# Fitting a nanobody to an RsbU N-terminal domain

How does a binder grip a helical surface where greasy side chains lie right beside charged and polar ones? Covering a leucine is generally favorable, but covering an aspartate or histidine strips away water that needs replacing. That was the problem posed by our target, a phosphoserine phosphatase RsbU N-terminal domain-containing protein from an Acidobacteriota bacterium.

The target sequence: MFGRHRRSMMRTTVMNSPTVGVYHAALLDYLLSDDESGLAHAYDLGRTGLDSGCGLLQILHVHEKALGIILDSTPVDNEIRRRVDASVKFLTEALSPFAMASNGYRDLLKTR

The starting nanobody: EVQLVESGGGLVQAGGSLRLSCVASGITVSSSLMAWYRQPPGNERDWVATIYKEVLAYADSVKGRFTVSRDNAKNTLYLQMNSLEPEDTATYYCWDGKKQIWGQGTLVTVSS

All structures and binding effects here were computed, not measured, and may be mistaken. Numbering runs sequentially along each chain, following no antibody scheme. Each mutant was built on the best design so far, which I'll call the template, and compared with it.

1. Valine in place of Leu33, in the binder's CDR1, left the nanobody a stronger predicted binder. Both side chains lay against target Ala25 and Asp29, but the pose shifted, so the shorter valine may have let the nanobody settle more comfortably. This mutant became the template.

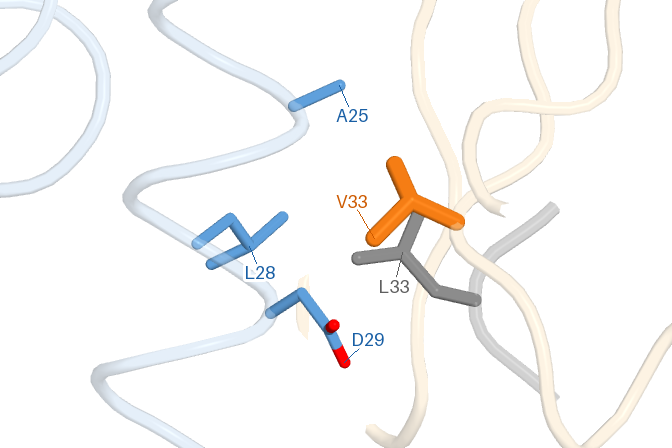
Valine (new, orange) in place of Leu33 (old, gray), with target Ala25, Leu28 and Asp29 (blue). Dashes in these pictures mark polar contacts in a single prediction; the discussion ignores those that don't recur across predictions.

2. The mutant with proline in place of Leu56, in CDR2, was predicted to bind far less strongly. Leucine had only grazed target Ser73, yet no reliable pose remained. Proline restricts the backbone and lacks an amide hydrogen, so it may have distorted the loop.

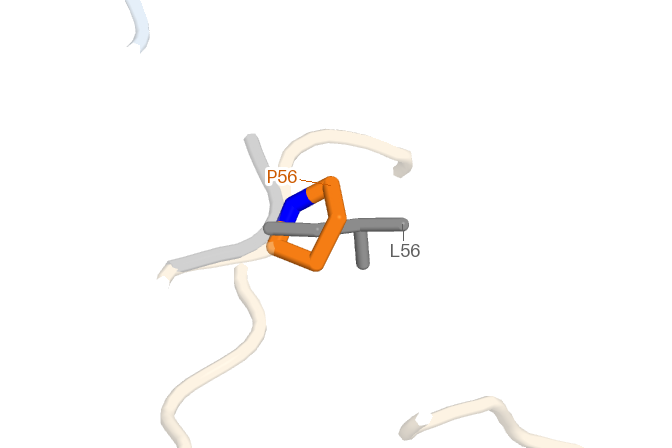
Proline in place of Leu56, with the mutant laid onto the template's pose.

3. Within CDR2, phenylalanine in place of Lys53 and tyrosine in place of Ala57 sharply decreased predicted affinity. Lys53 had touched target Leu32 and hydrogen-bonded to its backbone, while Ala57 had just reached target His24 and Ile69. The mutant's placement was uncertain, and either a lost bond or crowding by a ring could have been responsible.

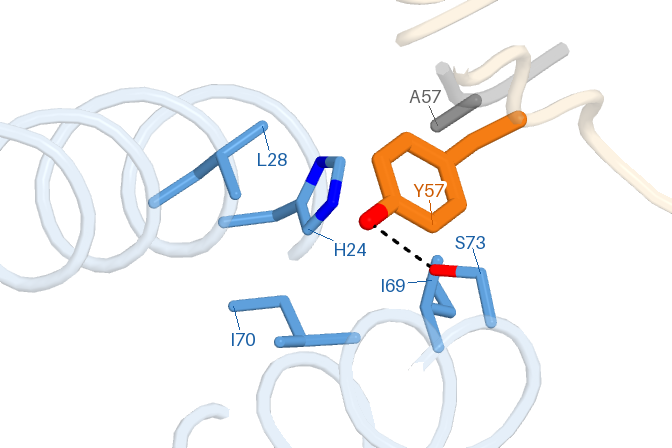
Tyrosine in place of Ala57, with target His24, Leu28, Ile69, Ile70 and Ser73.

4. With histidine in place of Tyr52 and serine in place of Val55, both in CDR2, the computed verdict was severe impairment. The original residues had covered target Leu28 and Leu32, and Tyr52 had also hydrogen-bonded to target Asp29. No convincing complex emerged, perhaps because the leucines lost nonpolar cover, though neither replacement was isolated.

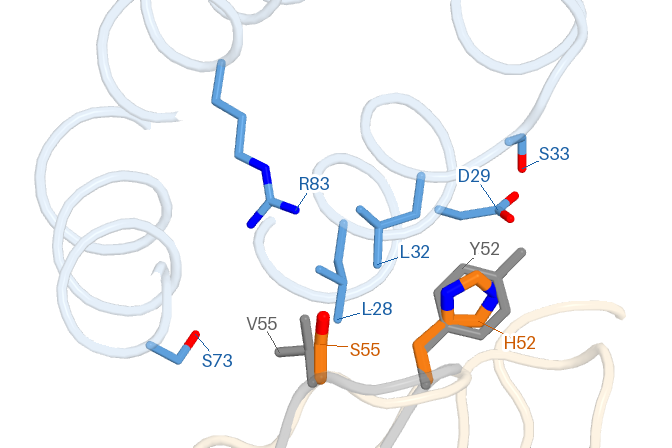
Histidine in place of Tyr52 and serine in place of Val55, laid onto the template's pose, with target Leu28, Asp29 and Leu32.

5. Next came arginine in place of Glu54, in CDR2, and the predicted call was greatly reduced binding. Glutamate had formed a salt bridge with target Arg83. Reversing the charge presumably turned attraction into repulsion, and the nanobody found no dependable position.

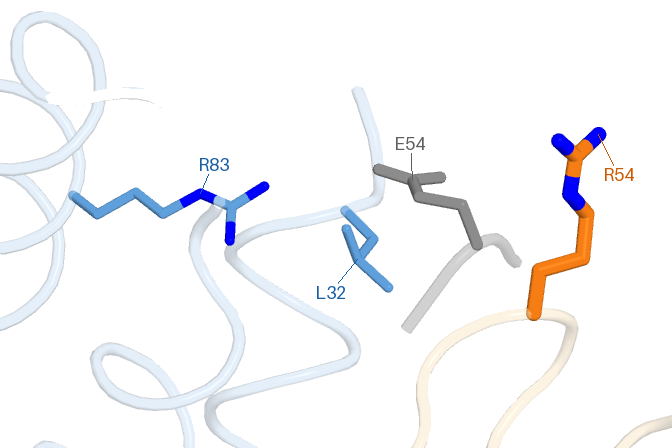
Arginine in place of Glu54, with target Leu32 and Arg83.

6. Isoleucine in place of Lys53 left a much weaker binder in the prediction. With the pose unresolved, the contacts to target Leu32 could no longer be traced. Both mutants with a hydrophobic residue here fared poorly, suggesting that lysine's reach or hydrogen bonding mattered more than added grease.

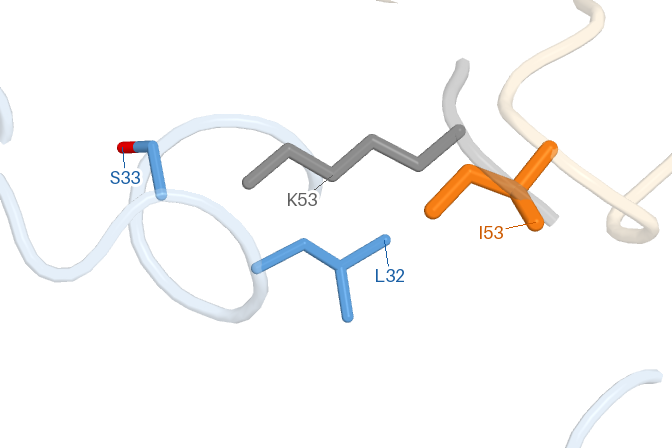
Isoleucine in place of Lys53, with target Leu32 and Ser33.

7. The mutant with glutamate in place of Val33 and threonine in place of Tyr52 was expected to bind much more weakly. Both original residues had rested against target Asp29, and no trustworthy pose survived. Glutamate may have repelled that aspartate, or threonine may have fallen short of the target leucines.

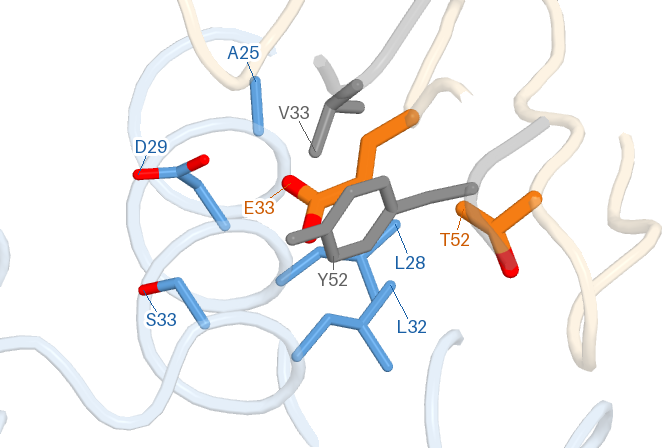
Glutamate in place of Val33 and threonine in place of Tyr52, with target Ala25, Leu28, Asp29 and Leu32.

8. Serine in place of Val55, together with methionine in place of Leu56, steeply lowered modelled affinity. The binding geometry was again uncertain. Serine at 55 had now appeared in two poor mutants, hinting that target Leu28 and Leu32 needed valine's nonpolar surface, although it was never tested alone.

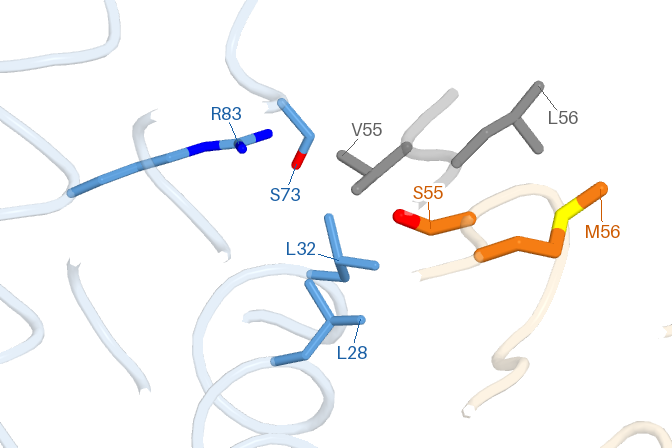
Serine in place of Val55 and methionine in place of Leu56, with target Leu28, Leu32, Ser73 and Arg83.

9. When threonine was introduced in place of Ala57, the predicted verdict was improvement. Where alanine had made only glancing contact, threonine hydrogen-bonded to target His24 and nestled against target Ile69. Its hydroxyl and methyl groups seemed to suit that mixed patch. The pose shifted and binder Gln100 lost a hydrogen bond to target His41, but this mutant became the template.

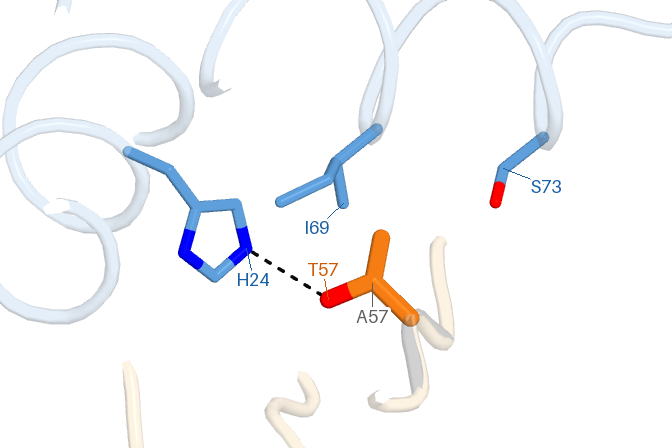
Threonine in place of Ala57, with the old binder laid onto the new pose beside target His24, Ile69 and Ser73.

10. For arginine in place of Leu56, the predicted call was essentially unchanged binding. Arginine, like leucine, merely brushed target Ser73, so its charge probably stayed in solvent. The template kept leucine.

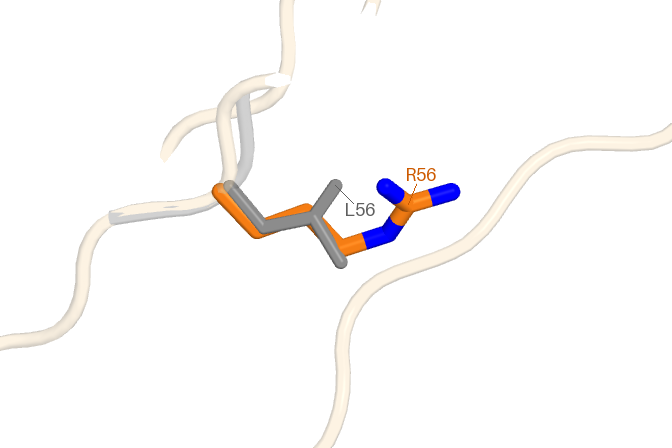
Arginine in place of Leu56, with no target residue near enough to draw.

11. Tyrosine in place of Val33 left the nanobody a far weaker predicted binder. Valine had fitted against target Ala25 and Asp29, whereas this mutant could not be placed with confidence. The ring was probably too bulky, consistent with valine's earlier advantage over leucine.

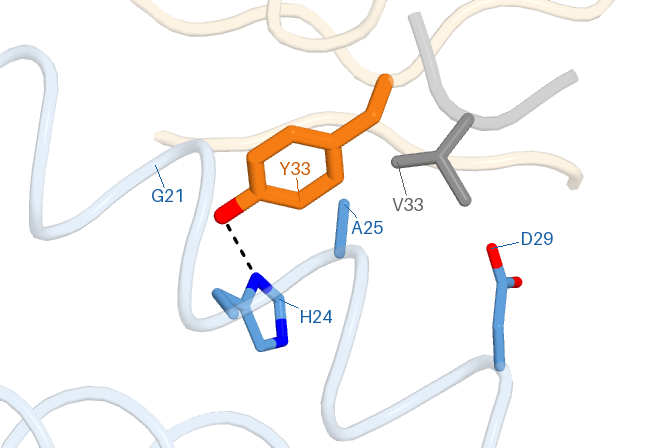
Tyrosine in place of Val33, with target Gly21, His24, Ala25 and Asp29.

12. The mutant with histidine in place of Tyr52 and, in CDR3, tyrosine in place of Gly97 was predicted to bind more strongly. Glycine had made no lasting contact, but Tyr97 lay across target Ala25, Ala26 and Asp29 and hydrogen-bonded to target His41. His52 kept contact with target Leu28 and Leu32 while giving up Asp29. The pose shifted, and binder Lys63 gained a salt bridge with target Asp72. Neither replacement could be credited alone, and both entered the template.

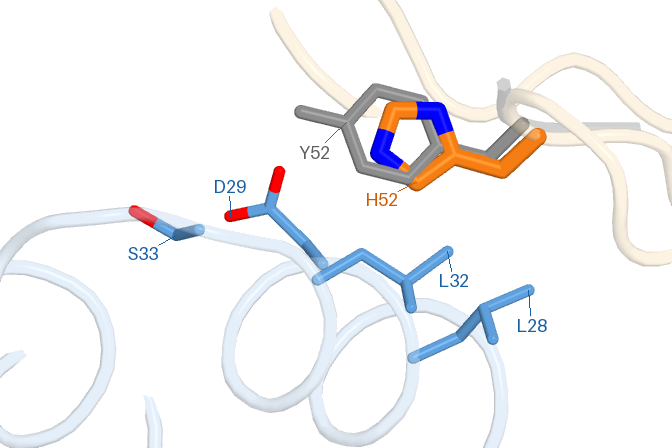
Histidine in place of Tyr52, with target Leu28, Asp29, Leu32 and Ser33.

13. Within CDR2, phenylalanine in place of Leu56 and lysine in place of Thr57 greatly decreased computed affinity. No clear pose remained. Since position 56 had tolerated arginine, I suspected the loss of threonine's fit against target His24 and Ile69, though phenylalanine may have contributed.

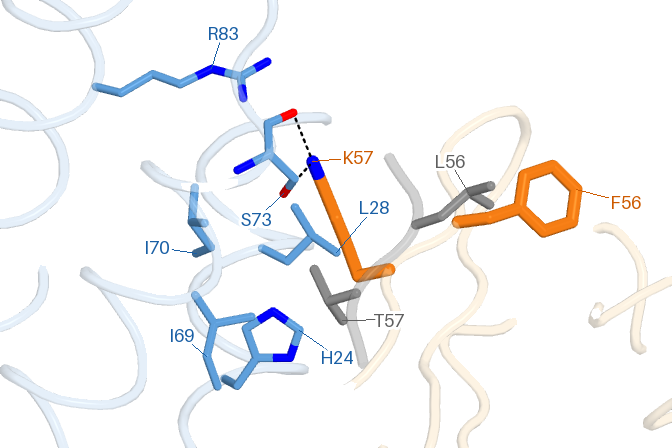
Phenylalanine in place of Leu56 and lysine in place of Thr57, with target His24, Ile69 and Ser73.

14. With serine in place of Val33 and leucine in place of Tyr97, the predicted verdict was heavy impairment. The nanobody's position became doubtful. Serine offered less nonpolar surface to target Ala25, and leucine could not reproduce the hydrogen bond to target His41, so either loss might have mattered.

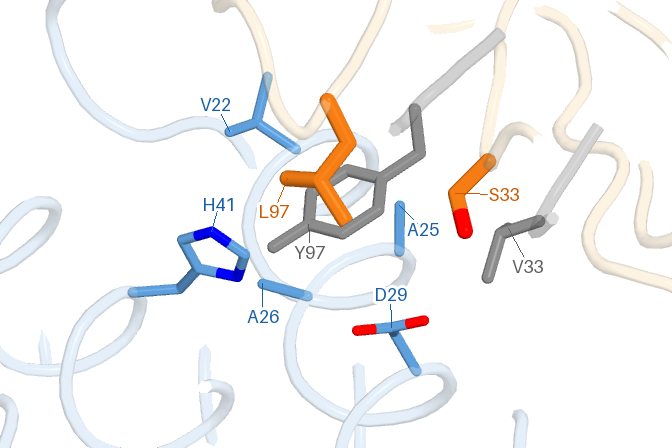
Serine in place of Val33 and leucine in place of Tyr97, with target Ala25, Ala26, Asp29 and His41.

15. Then came serine in place of Thr50, in CDR2, with a predicted call of little change in binding. Threonine had leaned on target His24. Serine hydrogen-bonded to it instead, and binder Thr57 gained packing against the same histidine. The exchanges apparently balanced, and the template kept Thr50.

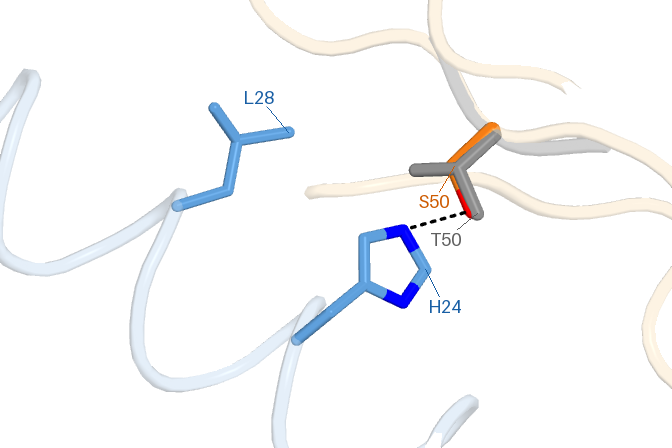
Serine in place of Thr50, with target His24 and Leu28.

16. Threonine in place of Leu56 left an about equally good predicted binder. Both residues only skimmed target Ser73, so there was probably little to gain or lose. The template stayed as it was.

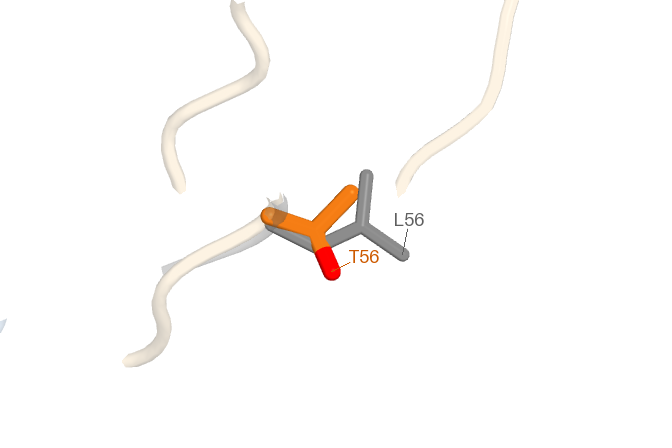
Threonine in place of Leu56, with no target residue close enough to show.

The best design overall was therefore mutant 12, carrying valine in place of Leu33, histidine in place of Tyr52, threonine in place of Ala57 and tyrosine in place of Gly97. It was predicted to bind far better than the starting nanobody, with a confidently modelled interface.

Its sequence: EVQLVESGGGLVQAGGSLRLSCVASGITVSSSVMAWYRQPPGNERDWVATIHKEVLTYADSVKGRFTVSRDNAKNTLYLQMNSLEPEDTATYYCWDYKKQIWGQGTLVTVSS

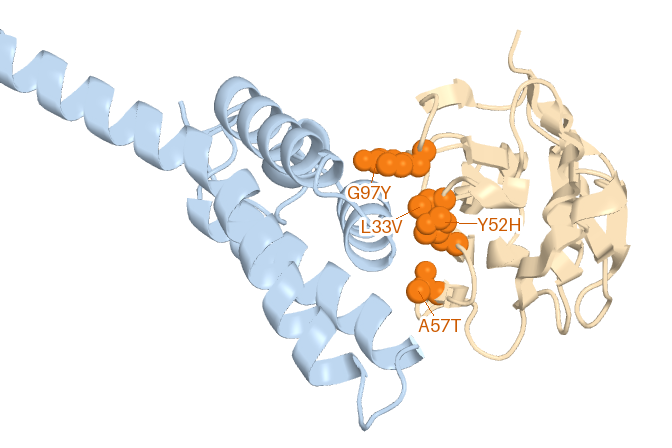
The final complex, with the target pale blue, the binder pale orange and side chains that differ from the start as orange spheres.

So what did this target want? The predictions favored a compact nonpolar residue at binder position 33, against target Ala25 and Asp29, and threonine at 57, between target His24 and Ile69. They also favored, as a pair, His52 over target Leu28 and Leu32 and Tyr97 reaching target His41. Binder Lys53 and Glu54 were worth keeping, apparently for their bonds to the target's Leu32 backbone and Arg83, and nonpolar Val55 probably was too. Binder Trp47, Lys63 and Trp95 also made contacts but were never varied.

There was some freedom at position 50, which accepted serine, and at 56, which accepted arginine or threonine. The predictions argued against a large ring at 33, isoleucine at 53, charge reversal at 54 and proline at 56. Less certainly, because these came only in double mutants, they discouraged polar residues at 33 or 55, large ones at 57 and leucine at 97.